Single-residue changes in a minibinder against a DUF3846 protein

The target is a DUF3846 domain-containing protein from Actinomycetospora.

Target sequence: MVHPLIARPDYLTALWLPAEGGVTTVRLSLDADQRGDELAALVGGLLDVVRLDEHTDMWINDLGVWGWREPNVMATRVAGAHGMDLQPYHGPVVLTGGADARGDTVGLDDTTATMLASVAFYGATEGPIRPDEIDGHRFYEFDARRYRHGA

Starting binder sequence: SIHLLLLIIIPDDKGNQIIIVITEDDKGMNVNVFEIKDGVMKLIVEVRNDQGYSDASILEEAIQGLKDYNEKESKIRAAIKLLERELKKLQ

The two are predicted to dock like this:
Amino acid sequence: MVHPLIARPDYLTALWLPAEGGVTTVRLSLDADQRGDELAALVGGLLDVVRLDEHTDMWINDLGVWGWREPNVMATRVAGAHGMDLQPYHGPVVLTGGADARGDTVGLDDTTATMLASVAFYGATEGPIRPDEIDGHRFYEFDARRYRHGA
Amino acid sequence: SIHLLLLIIIPDDKGNQIIIVITEDDKGMNVNVFEIKDGVMKLIVEVRNDQGYSDASILEEAIQGLKDYNEKESKIRAAIKLLERELKKLQ
Repeated sequence: MVHPLIARPDYLTALWLPAEGGVTTVRLSLDADQRGDELAALVGGLLDVVRLDEHTDMWINDLGVWGWREPNVMATRVAGAHGMDLQPYHGPVVLTGGADARGDTVGLDDTTATMLASVAFYGATEGPIRPDEIDGHRFYEFDARRYRHGA
Repeated sequence: SIHLLLLIIIPDDKGNQIIIVITEDDKGMNVNVFEIKDGVMKLIVEVRNDQGYSDASILEEAIQGLKDYNEKESKIRAAIKLLERELKKLQ
């Protein structure tokens, strides 16, 4: 229930995962037509959507495999963590909330955005899931140098 | 092209995190440090190797950037120590 003293934002919060890595918070329009244009620009082409669960959608480039030879590792980790079949996703992606009862996209809340960013950065494809520790802080580490055979 | 060398995530029980991303391109090592706080991801340190600097110099600059940002915060101190670990490997 929205309290009268709490203003609703004039945007939808989403996460943009560039093809080469990284996570950027973006603000999408409440207007569905403008949002479609924004999403198409962010994914670099024709939109498609992968429903990760009822609360999370991943927007992809429908022709991403043709435009980007290497998979988007972070997007692939996010999809895998939601139980999708292990398959690579290509090109930039955008993560949003799911759809409301009218079918309109909703934004990510802060807890979901943090979890998705963490999965994108930490999601193990072959590394350890168990954390290590320094000065009483848990940390997770993926050392890509260890997996660059011949380098 | 750019490729990942090392990813480190330092979470806490409140859902806040420090994320260190070390990459390499044709000019050398780059270090980006992100802070997730209250659900917002912010790039707090960005060290790009535009001049062919040594890996050690890049790591030293990233460490100083974290100190300038908030040396009193314990996750930041942990991030500093992890970058110092990487610097030590080069010596």

All structures here are computed, and every effect on binding is a prediction drawn from them rather than a measurement.

The first mutant, I9D, alters binder Ile9, whose backbone hydrogen-bonds to that of target Tyr140. Compared with the starting design, it is predicted to reduce affinity sharply. No reliable bound arrangement emerges. Aspartate is charged and poorly suited to strands, so it may disrupt the pairing with the target's strand.

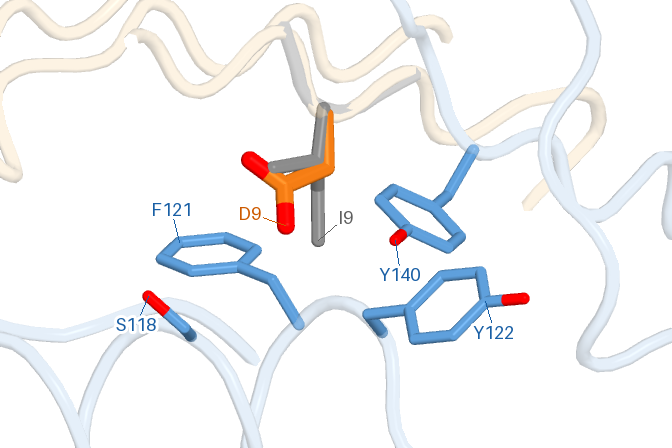
I9D is laid onto the earlier pose near target Tyr122 and Tyr140, with the old side chain gray, the new one orange and target residues blue. The close-ups each come from a single predicted structure, whose polar contacts are dashed; only those that persist from model to model count as bonds in the text.

R85M replaces Arg85, which extends from the binder's second helix to form a salt bridge with target Glu141. Our model suggests that this hinders recognition of the target. Methionine only grazes target Ile134, and probably offers nothing to offset the lost charge pair.

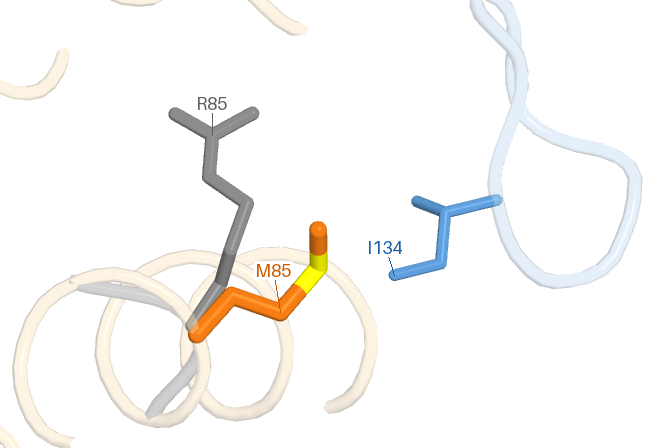
R85M is shown beside target Ile134.

V21A shortens Val21, in the binder's second strand, which has no consistent target contact. Seemingly, this mutant's modelled affinity is lower than that of the current lead, still the starting design. Alanine makes no contact either, but the binder shifts on the target, perhaps because valine supports the sheet better.

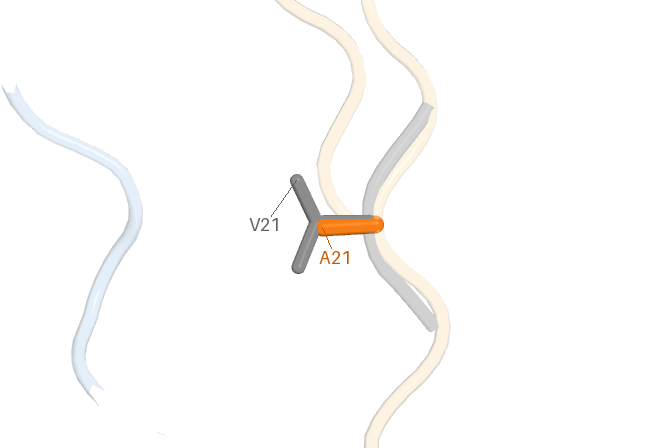
V21A is shown with no target residue close enough to draw.

Q17G removes the side chain of binder Gln17, on the same strand and also without a steady target partner. The predicted consequence is weakened binding. Glycine has no partner either, so contacts do not explain the result, though added flexibility may loosen the strand.

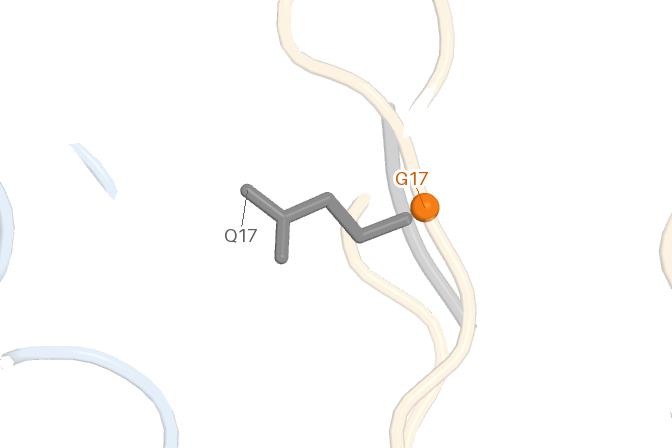
Q17G is shown with no target residue within drawing range.

I2M changes Ile2, in the binder's N-terminal loop, which makes no lasting contact with the target. The mutant's affinity is estimated to be close to that of the current lead, and the change is not kept. Methionine merely brushes target Thr114, suggesting a peripheral position.

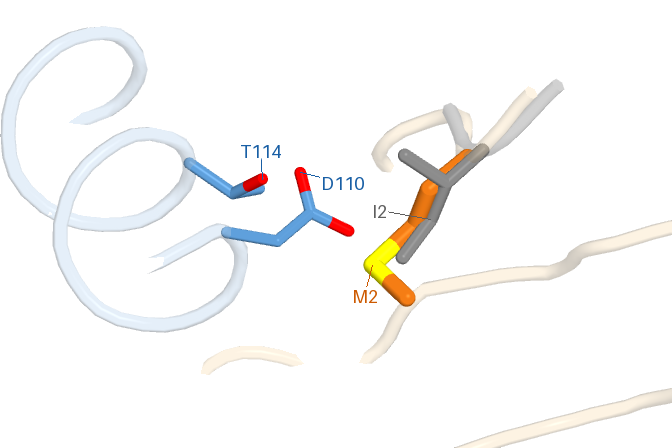
I2M is shown near target Asp110 and Thr114.

Q17N returns to the unpartnered binder Gln17 and shortens it by one methylene. The change is predicted to make the binder bind much better, and this mutant becomes the current lead. Asn17 hydrogen-bonds to the backbone of target Ala81. The shorter side chain probably holds its amide where this bond can form, which neither glutamine nor glycine achieves.

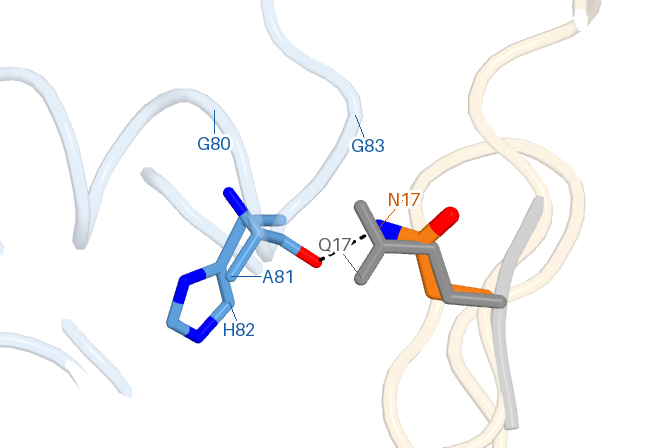
Q17N is shown beside target Gly80, Ala81, His82 and Gly83.

L7P alters Leu7, in the binder's first strand, which in the new lead rests against target Ser118, Val119 and Tyr122 and pairs through its backbone with Phe142. It is predicted to reduce affinity greatly relative to that lead. The complex can no longer be modelled with confidence. Proline lacks an amide hydrogen and distorts strands, so it likely spoils both pairing and packing.

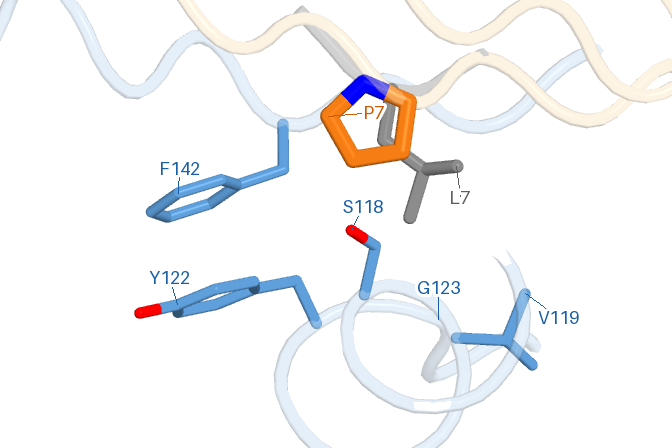
L7P is laid onto the earlier pose among target Ser118, Val119, Tyr122 and Phe142.

I9M replaces binder Ile9, which now touches target Gly123 as well as pairing with Tyr140. Our model suggests that this severely hinders recognition. The backbone bond survives and binder Ile10 gains contact with target His137, but the Gly123 contact disappears. Taken with I9D, this suggests a need for a compact, branched, nonpolar side chain.

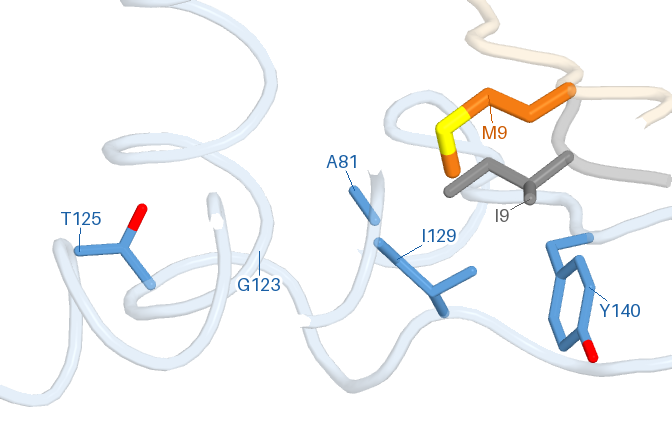
I9M is shown near target Gly123, Thr125 and Tyr140.

V21M lengthens binder Val21, which in the current lead lies against target Met115. The mutant's computed affinity appears lower than the lead's. Methionine keeps that contact and also reaches target Thr114, so the loss is not for want of contacts. Since alanine also fares worse, valine's branched, strand-favoring shape may be what matters.

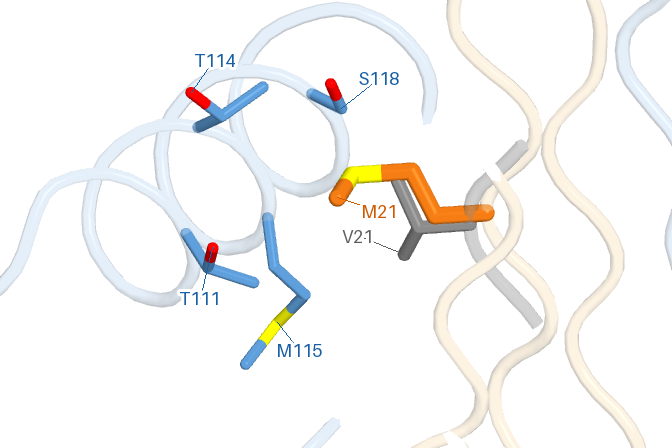
V21M is shown against target Thr114 and Met115.

R85Q puts a neutral amide in place of binder Arg85, the salt-bridge partner of target Glu141. The expected consequence is strengthened binding, and the mutant, which retains Q17N, becomes the current lead. Gln85 has only glancing contact with target Ile134, while binder His3 now packs against and hydrogen-bonds to target Arg148. The salt bridge thus seems dispensable, and its loss alone may not explain R85M. Glutamine may suit these charged surroundings better than methionine, although the two were tested in different leads.

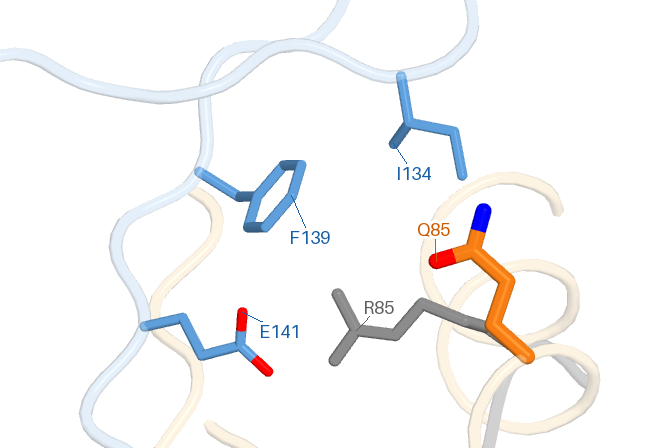
R85Q is shown near target Ile134, Phe139 and Glu141.

L82Y enlarges Leu82, on the binder's second helix, which nestles against target Ile134 and Phe139. The mutant's affinity is estimated to be far lower than that of the current lead. Tyrosine retains Phe139 and hydrogen-bonds to target Glu141, but leaves Ile134. Despite some new contacts elsewhere, binder Ile8 loses Glu141 and binder His3 loses its bond to Arg148. The ring is probably too bulky for this site.

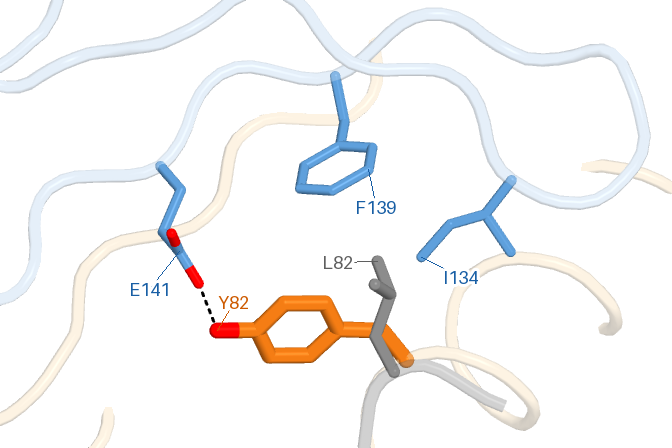
L82Y is shown with target Ile134, Phe139 and Glu141.

I8L swaps binder Ile8, which lies against target Phe139 and Glu141, for its isomer. The change is predicted to make the binder bind much worse. Leucine touches the same residues and binder Ile10 gains target His137, but binder Ile9, Ile19 and Ser74 lose their packing on target Gly123, Val119 and His137, respectively. Moving the branch point may subtly alter how the sheet sits.

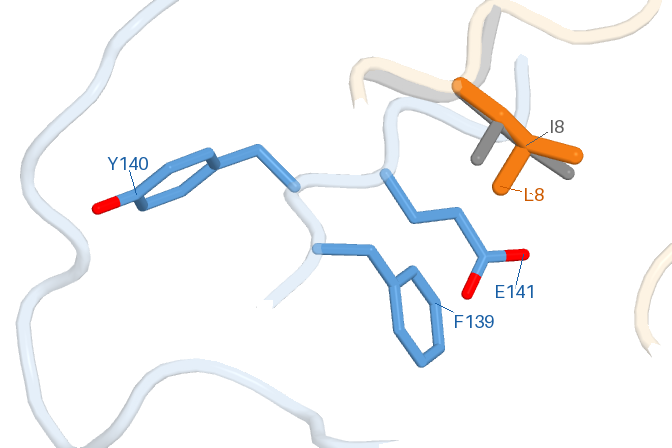
I8L is shown beside target Phe139, Tyr140 and Glu141.

L43Y changes Leu43, in the binder's fourth strand, which contacts target Thr111. Compared with the current lead, it is predicted to reduce affinity markedly. Tyrosine hydrogen-bonds to target Asp109 and Thr112, but binder Ile9, Ile19 and Phe34 lose target Gly123, Val119 and Thr112, respectively. The larger side chain may prop the sheet away from the target's helix.

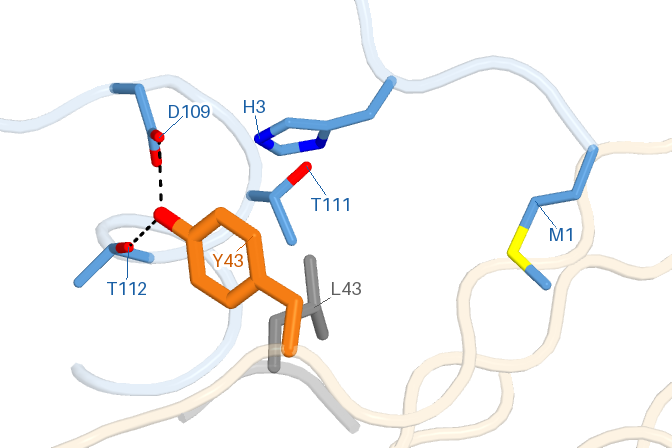
L43Y is shown near target Asp109, Thr111 and Thr112.

L7R places a charge at binder Leu7, which packs against target Ser118, Val119 and Tyr122 and pairs with Phe142. Our model suggests that this strongly hinders recognition. Arginine keeps the backbone bond and touches Ser118 and Phe142, but loses Val119 and Tyr122. The binder shifts, and its His3 and Leu4 lose contacts too. A long, charged side chain probably fits this largely nonpolar patch poorly, so backbone pairing alone seems insufficient.

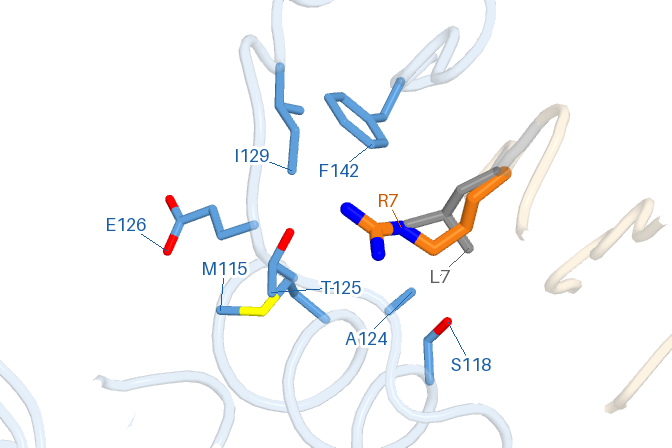
L7R is shown near target Met115, Ser118 and Phe142.

K81N alters Lys81, on the binder's second helix, which touches target Ile134 and forms a salt bridge with Asp135. Seemingly, the mutant's modelled affinity is about the same as the current lead's, and the change is not kept. Asparagine stays against Ile134 and hydrogen-bonds to Asp135, so a neutral polar group may suffice. Binder His3 loses target Arg148 at no evident net cost, which casts doubt on that contact as the reason for the R85Q gain.

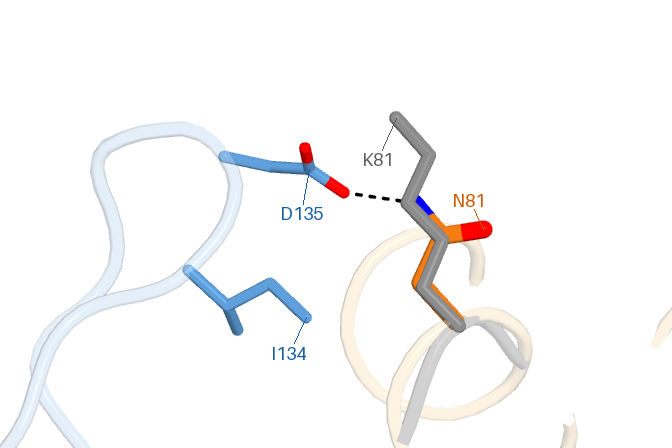
K81N is shown with target Ile134 and Asp135.

The best design overall carries Q17N and R85Q. It has a confidently modelled interface and is predicted to bind far better than the starting design.

Final binder sequence: SIHLLLLIIIPDDKGNNIIIVITEDDKGMNVNVFEIKDGVMKLIVEVRNDQGYSDASILEEAIQGLKDYNEKESKIRAAIKLLEQELKKLQ

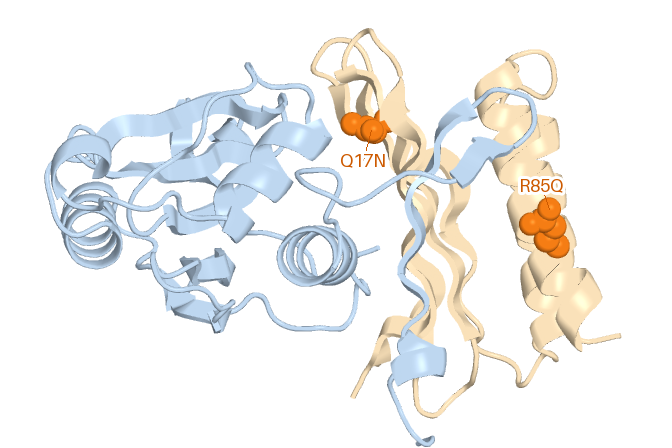
The final complex is shown with the target pale blue, the binder pale orange and the Q17N and R85Q side chains as orange spheres.

The predictions favor a binder whose first strand pairs with the target backbone at Tyr140, Phe142 and Ala144, supported by closely fitting nonpolar side chains. Binder Leu7 suits target Val119 and Tyr122, Ile8 suits Phe139, and Ile9 suits Gly123. Along the target's helix, the models prefer binder Val21 against Met115 and Leu43 against Thr111. On the binder's helix, they prefer leucine at position 82, against target Ile134 and Phe139.

Among polar positions, the predictions favor asparagine at binder position 17, bonded to the backbone of target Ala81, and glutamine at 85, while position 81 accepts lysine or asparagine opposite target Asp135. They disfavor proline or charge at the core strand positions tested, glycine at 17, reshaped side chains at 8, 9 and 21, methionine at 85, and tyrosine at 43 or 82, where new hydrogen bonds come at the expense of packing.